# Mutating a nanobody against a TetR C-terminal domain-containing protein

Target sequence: MKPGSDPVSPELREGIALLAAYLLSSGRRLLEETPGYALYRLLEGARRALELLETAGEATPDLVAVRSQLDGVVFGPPADRDFATLLDNLCAGLVTALTQPDTAAEPAP

Starting nanobody (VHH): QVQLVESGGGLVQAGGSLRLSCAASGFTFDPFKKAWYRQAPGKEREWVAAILEFLGETKYADSVKGRFTISRDNAKNTVYLQMNSLKPEDTAVYYCYVLSDGDYWGQGTQVTVSA

In silico complex, binder last:
Amino acid sequence: MKPGSDPVSPELREGIALLAAYLLSSGRRLLEETPGYALYRLLEGARRALELLETAGEATPDLVAVRSQLDGVVFGPPADRDFATLLDNLCAGLVTALTQPDTAAEPAP
Amino acid sequence: QVQLVESGGGLVQAGGSLRLSCAASGFTFDPFKKAWYRQAPGKEREWVAAILEFLGETKYADSVKGRFTISRDNAKNTVYLQMNSLKPEDTAVYYCYVLSDGDYWGQGTQVTVSA
């Protein structure tokens, strides 16, 4: 079980601290930004969280796929997007990755 | 008032290099990202490169990876595009883009790469 493991690598510790700093900075910006652009800061927060898992060697292929989709949104063109559908798809992808097979391997054959 | 001013375009032979600059002013808070786009005659505008402001992370279109480098100088509020190993297909008007509290575009600077 990973949430009780010691030690966390210096790289992972720093990555998590930078993610926290990013989220706090983003929160400060959200007080001033229109809601539509605030969404990009949340998408980048999610992307960074998944990137940390990849760096730690803990990302499944399903999680890598979600991070790759987030790369396209965050770095790519500012197209008219159906963000509701995009977010629903991203969340479904995360649910799939978290419910198995790696995260619920106890009932594995 | 937000202003984006591109410079550094011009005519260059294939294999040559150019450095584009985009001076930004008038923002009231830190942007989310800065980017370069380009548009060749008769084609749609296409993404070239982006830099996220928080840690300076970068990403590139496949067609320019290894040849182009986006960078920034936050003290000068300027974003750069270093273009090396230029090819005739890189010929386009290059646009600076900033995502902040809205979408902001520069006026464009022409880059022409002769065979």

The target is a tetracycline repressor TetR C-terminal domain-containing protein from Pseudonocardiaceae. Its site is mostly helical. An aromatic patch around Y37 and Y40 adjoins a charged stretch that includes R41, E44, R47 and R48, with L18, A21 and Y22 on another helix. V74 and F75 end a further helix and lead into the G76–P78 loop.

Every structure and outcome here is a computed prediction, and none has been tested experimentally. Residues are numbered sequentially along each chain, not by an antibody scheme. Mutations are always in the binder, and each step is compared with the template, the best design up to that point.

## The V74–G76 edge and target Y37

Step 1 is K33R/L52I. In CDR1, K33 hydrogen bonds to the backbone of target V74 and G76, while L52 in CDR2 rests against target E44, V74 and F75. Summary for K33R/L52I: a predicted setback. The mutant cannot be placed reliably on the target, so there are no new contacts to read. Both swaps preserve chemistry but alter shape, which may matter at this edge, though their effects cannot be separated.

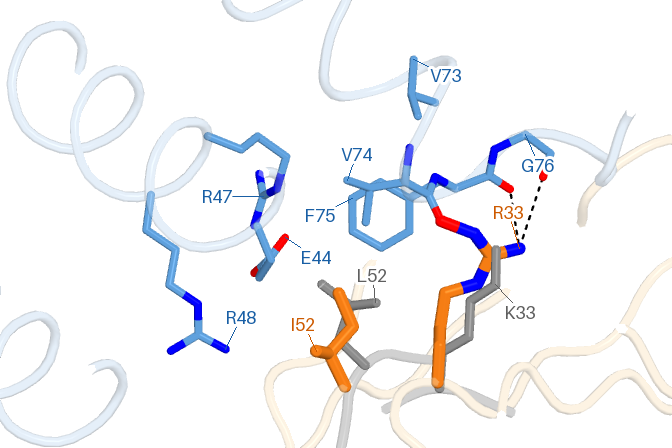
K33R/L52I near target E44, V74, F75 and G76, with old side chains in gray, new ones in orange and target residues in blue. These views use one predicted model apiece and draw its polar contacts as dashes; only those that persist from model to model count as bonds in the text.

Step 2 is S100Y, at a CDR3 serine that only grazes target Y37. As far as binding the target goes, S100Y is predicted to be neutral. The tyrosine makes no more than the same glancing contact, so its ring apparently finds little to bury itself against. The template keeps serine.

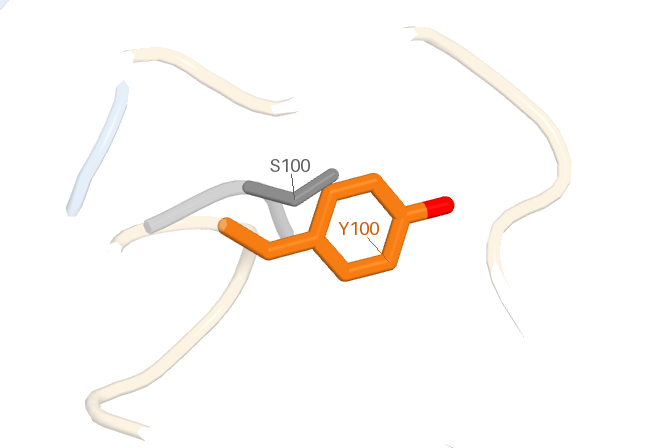
S100Y, with no target residue close enough to be drawn.

## The surface around target R41

Step 3 is E53W. This CDR2 glutamate has no lasting contact with the target. With E53W, the binder is expected to bind more strongly. The tryptophan lies against target Y22, S25, R29 and R41. A broad indole suits an aromatic neighbor and the long arginine side chains, and probably buries surface that glutamate leaves unused. E53W enters the template.

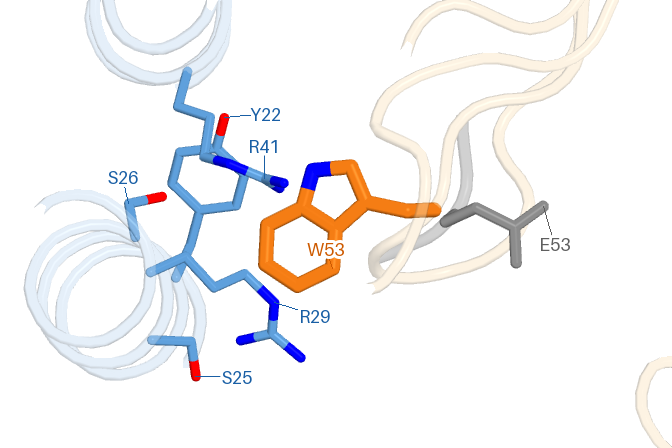
E53W with target Y22, S25, S26, R29 and R41.

Step 4 is F32D, replacing a CDR1 ring that sits among target Y40, R41, E44 and V74. I'd call F32D a heavy loser for predicted binding. The aspartate forms salt bridges with target R29 and R41 but comes close to the like charge of target E33. Binder D30 also loses its salt bridge to target R29 and its backbone hydrogen bond to R41. The new charge pairs seem a poor exchange for a buried ring.

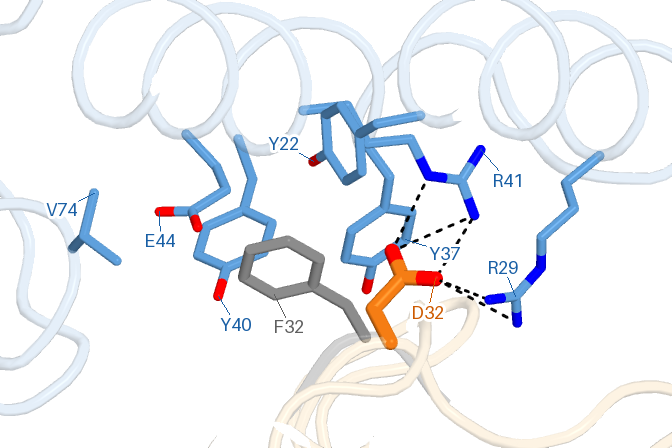
F32D with target R29, Y40, R41, E44 and V74.

## The proline loop and the Y40 patch

Step 5 is Y97R. Y97, at the base of CDR3, leans on target P78. Predicted affinity after Y97R stands far below that of the template. The arginine still touches P78 and adds a hydrogen bond to the backbone of target G76, so the contacts do not explain the drop. An aromatic face may simply suit proline better than a flexible, charged chain does.

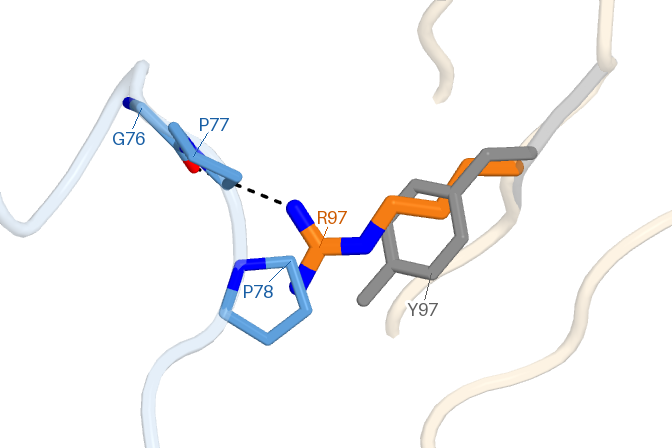
Y97R beside target G76, P77 and P78.

Step 6 is F32V, again replacing the ring that touches target Y40, R41, E44 and V74. Summary for F32V: a large predicted setback. Valine keeps Y40 and R41 but no longer reaches E44 or V74. Hydrophobic character alone appears insufficient, and the side chain probably has to span the whole patch.

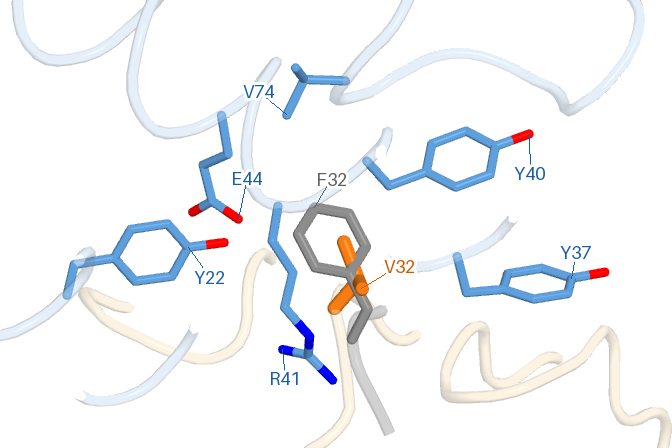
F32V with target Y40, R41, E44 and V74.

## Target E32 and the F75 patch

Step 7 is F29D/L52N. In the template, F29 of CDR1 touches target E32, and L52 covers target E44, V74 and F75. For binding the target, F29D/L52N is predicted to be highly detrimental. No dependable binding arrangement emerges. An acid near E32 and a polar amide against V74 and F75 are both plausible liabilities, but this pair cannot tell them apart.

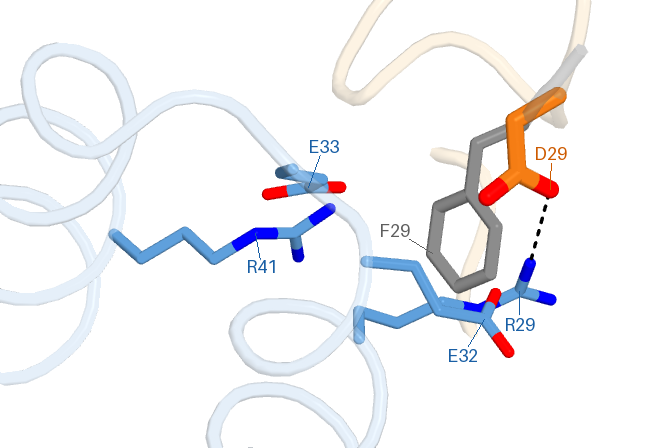
F29D with target R29, E32, E33 and R41.

Step 8 is F29L/L52Y, at the same ring beside target E32 and the same leucine on target E44, V74 and F75. With F29L/L52Y, the binder is expected to bind much less strongly. L29 makes no persistent contact, and Y52 keeps E44 and F75 but misses V74. Binder F32 also loses V74, while binder K59 switches its salt bridge from target D71 to E51. The bulkier tyrosine may push this region out of place, although it is not tested alone.

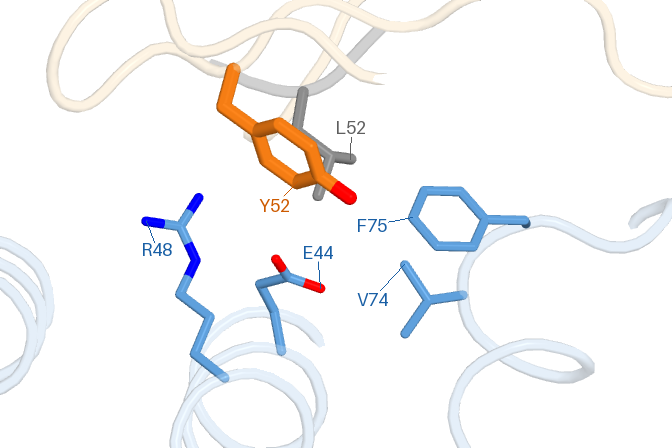
L52Y with target E44, R48, V74 and F75.

## Target L18 and the R29 side

Step 9 is L55I, at a CDR2 leucine that brushes target L18 and R48. I'd call L55I a loser for predicted binding. Isoleucine retains only the faint contact with R48. Branching closer to the backbone may cost it the reach to L18 or strain the loop, but such light contacts explain little.

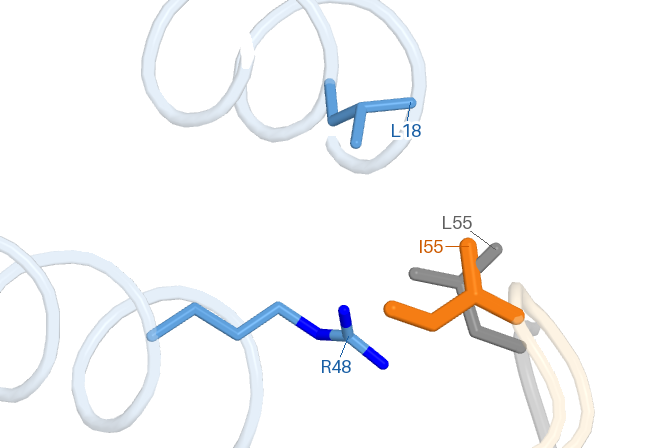
L55I near target L18 and R48.

Step 10 is D30E/F32V. D30 in CDR1 has a salt bridge to target R29 and a backbone hydrogen bond to R41, while F32 touches target Y40, R41, E44 and V74. Predicted affinity after D30E/F32V stands below that of the template. E30 preserves both interactions, V32 again falls short of E44 and V74, and binder W53 loses target Y22 and S25. Step 6 points to valine as the problem. The loss is smaller here, so D30E may soften it, though the contacts do not show how.

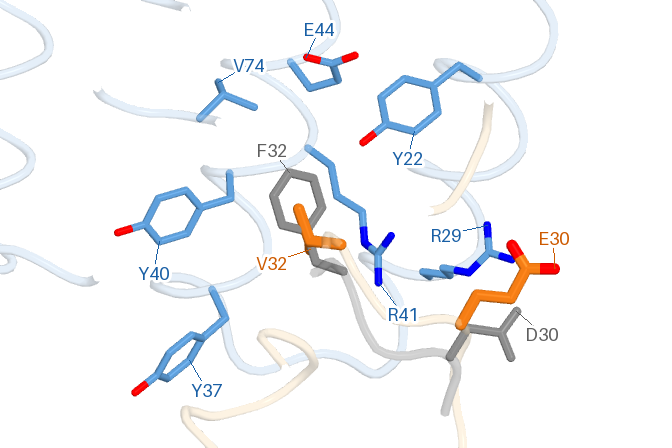
D30E/F32V with target R29, Y40, R41, E44 and V74.

Step 11 is L55W, returning to the leucine that lightly meets target L18 and R48. Summary for L55W: a neutral change in predicted binding. The tryptophan contacts target L18, Y22, E44 and R48, but binder W53 loses target Y22, S25 and R29. The two indoles seem to compete for neighboring surface, so that gain and loss cancel. L55 stays.

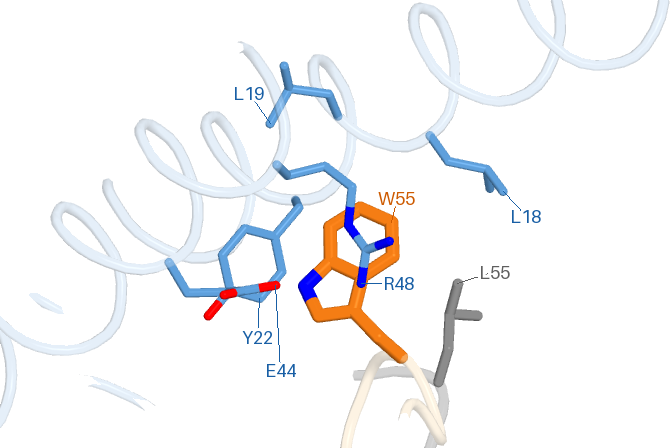
L55W with target L18, L19, Y22, E44 and R48.

## The E32–T34 turn and the Y22 helix

Step 12 is D101Q, at a CDR3 aspartate in only marginal contact with target Y37. As far as binding the target goes, D101Q is predicted to be beneficial. Glutamine hydrogen bonds to the backbone of target E32 and T34 and to the T34 side chain, and lies against target E33 and Y37. Its longer, neutral amide can donate hydrogen bonds, which likely suits this acidic turn better than another carboxylate. D101Q joins E53W in the template.

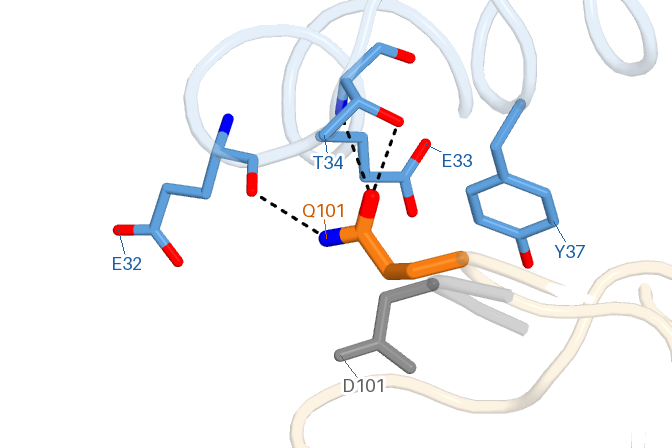
D101Q with target E32, E33, T34 and Y37.

Step 13 is W53V. The tryptophan now covers target Y22, S25, S26, R29 and R41. With W53V, the binder is expected to bind less strongly. Valine holds none of these contacts, and binder F54 loses its contact with target S25. Together with step 3, this suggests that position 53 needs a large side chain, and that merely removing the original charge is unlikely to be enough.

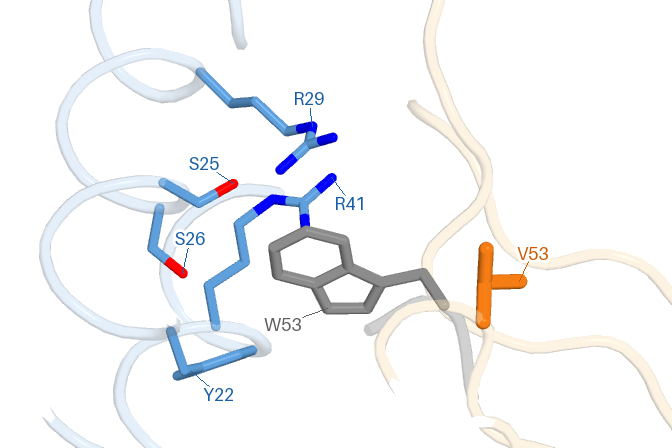
W53V with target Y22, S25, S26, R29 and R41.

## Target D71, Y37 and Y40

Step 14 is K59R/S100H. K59 in CDR2 forms a salt bridge with target D71 and rests on F75, while S100 skims target Y37. I'd call K59R/S100H a winner for predicted binding. R59 keeps both contacts and adds a salt bridge to target E51, despite the nearby positive charges of target R47 and R67. H100 lies against target Y37 and hydrogen bonds to it, while binder Y37 and Y97 lose target P78. Either the guanidinium bridging E51 and D71 or the histidine could account for the gain. Both mutations go into the template.

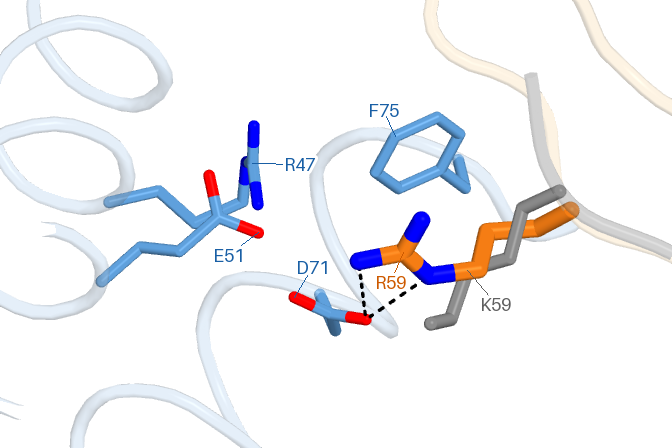
K59R with target R47, E51, D71 and F75.

Step 15 is F32Y. Here F32 touches target Y37, Y40, R41, E44 and V74, and its backbone hydrogen bonds to target Y37. Predicted affinity after F32Y stands below that of the template. Tyrosine gains a hydrogen bond to the backbone of target Y40 but gives up target Y37 and V74, and binder H100 loses target Y37 too. Accommodating the hydroxyl probably shifts the ring. Like aspartate and valine at this position, it fails to hold V74.

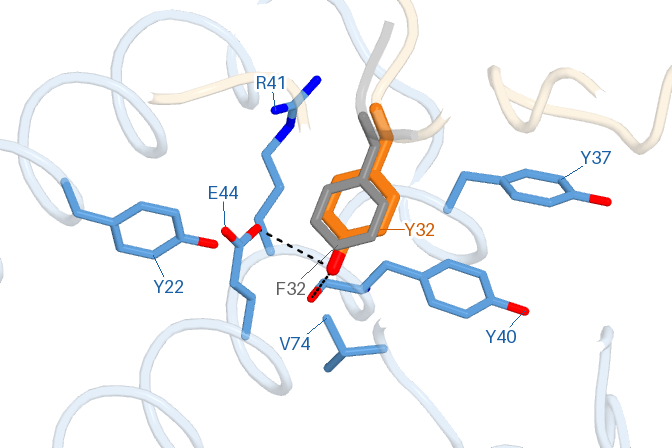
F32Y with target Y37, Y40, R41, E44 and V74.

## The charged surfaces at E32 and R48

Step 16 is F29S, replacing the ring that lies against target R29 and E32. Summary for F29S: a neutral change in predicted binding. Serine makes no sustained contact, so the ring seems to contribute little, and the template keeps F29. This makes position 52 the likelier cause of the losses in steps 7 and 8, although aspartate or leucine at 29 could behave differently from serine.

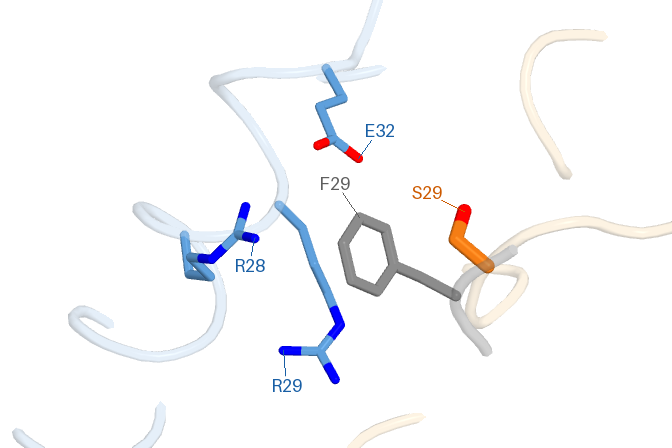
F29S near target R28, R29 and E32.

Step 17 is E57D. E57 in CDR2 forms a salt bridge with target R48, touches F75 and sits near the like charge of target E44. For binding the target, E57D is predicted to be neutral. Aspartate keeps all of this and adds a salt bridge to target R47. Either acid seems to serve on this mixed-charge surface, where an extra ion pair may be worth little. E57 stays.

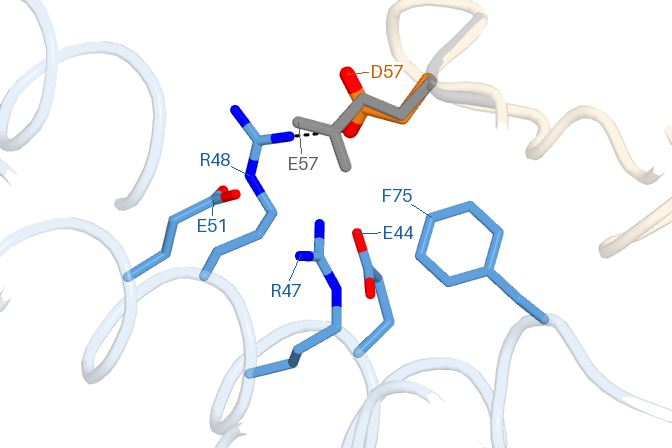
E57D with target E44, R47, R48, E51 and F75.

## Target F75 and Y37 revisited

Step 18 is L52D, at the leucine seated on target E44, V74 and F75. With L52D, the binder is expected to bind far less strongly. Aspartate pairs with target R48 but sits near the negative E44 and abandons V74 and F75. Binder K33 loses its contact with target F75, and framework W47 loses its hydrogen bond to the F75 backbone. This single mutation shows that position 52 matters in its own right, probably as a nonpolar seat that holds its neighbors in place.

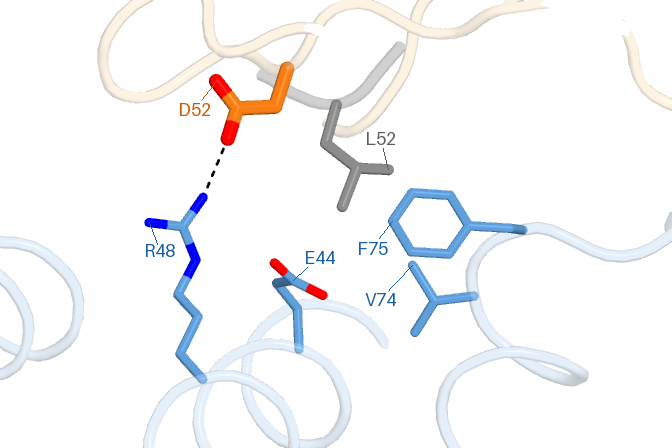
L52D with target E44, R48, V74 and F75.

Step 19 is H100S, reverting the histidine that touches and hydrogen bonds to target Y37. I'd call H100S neutral for predicted binding. Serine again only grazes that tyrosine, at no evident cost. Since this variant retains R59, the gain in step 14 most likely comes from K59R. The template keeps H100.

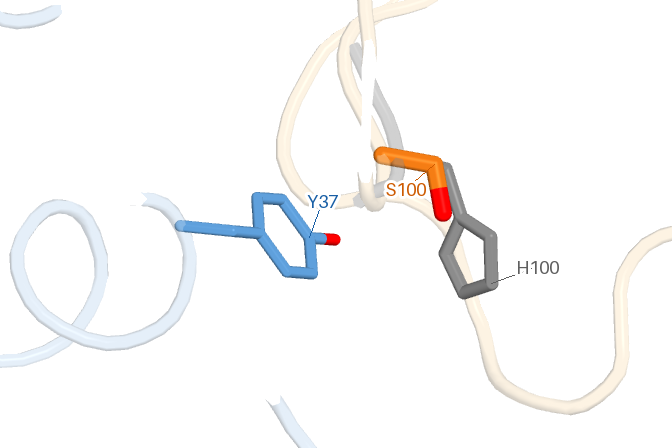
H100S beside target Y37.

## What this target wants from a binder

The best design carries E53W/K59R/S100H/D101Q. It is predicted to bind far better than the starting nanobody, and its interface is modelled with confidence.

Final sequence: QVQLVESGGGLVQAGGSLRLSCAASGFTFDPFKKAWYRQAPGKEREWVAAILWFLGETRYADSVKGRFTISRDNAKNTVYLQMNSLKPEDTAVYYCYVLHQGDYWGQGTQVTVSA

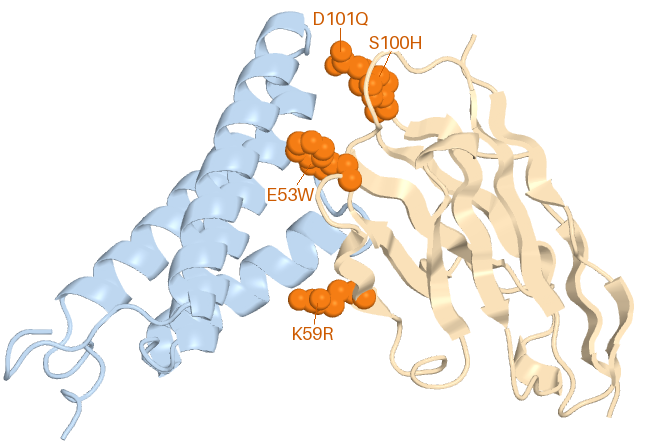
The whole final complex, with the target in pale blue, the binder in pale orange and side chains that differ from the start as orange spheres.

The predictions favor a closely fitted nonpolar core, with binder F32 spanning target Y40 to V74 and binder L52 seated on target V74 and F75. Binder K33 and W47 hydrogen bond to the backbone along that edge, though neither is tested alone. Around the core, the predictions favor a large aromatic at 53 for target Y22, R29 and R41, a neutral amide at 101 for the target's E32–T34 turn, and most likely arginine at 59 for target E51 and D71. Tyrosine is preferred over arginine at 97, and leucine over isoleucine at 55.

Binder positions 29 and 100 appear more forgiving, and 57 accepts either acid. The predictions argue against shrinking the side chain at 32 or 53, adding a hydroxyl at 32, or trading the nonpolar contacts at 32 and 52 for salt bridges. A second tryptophan at 55 brings no expected gain, a reminder that new contacts have to be weighed against those they displace.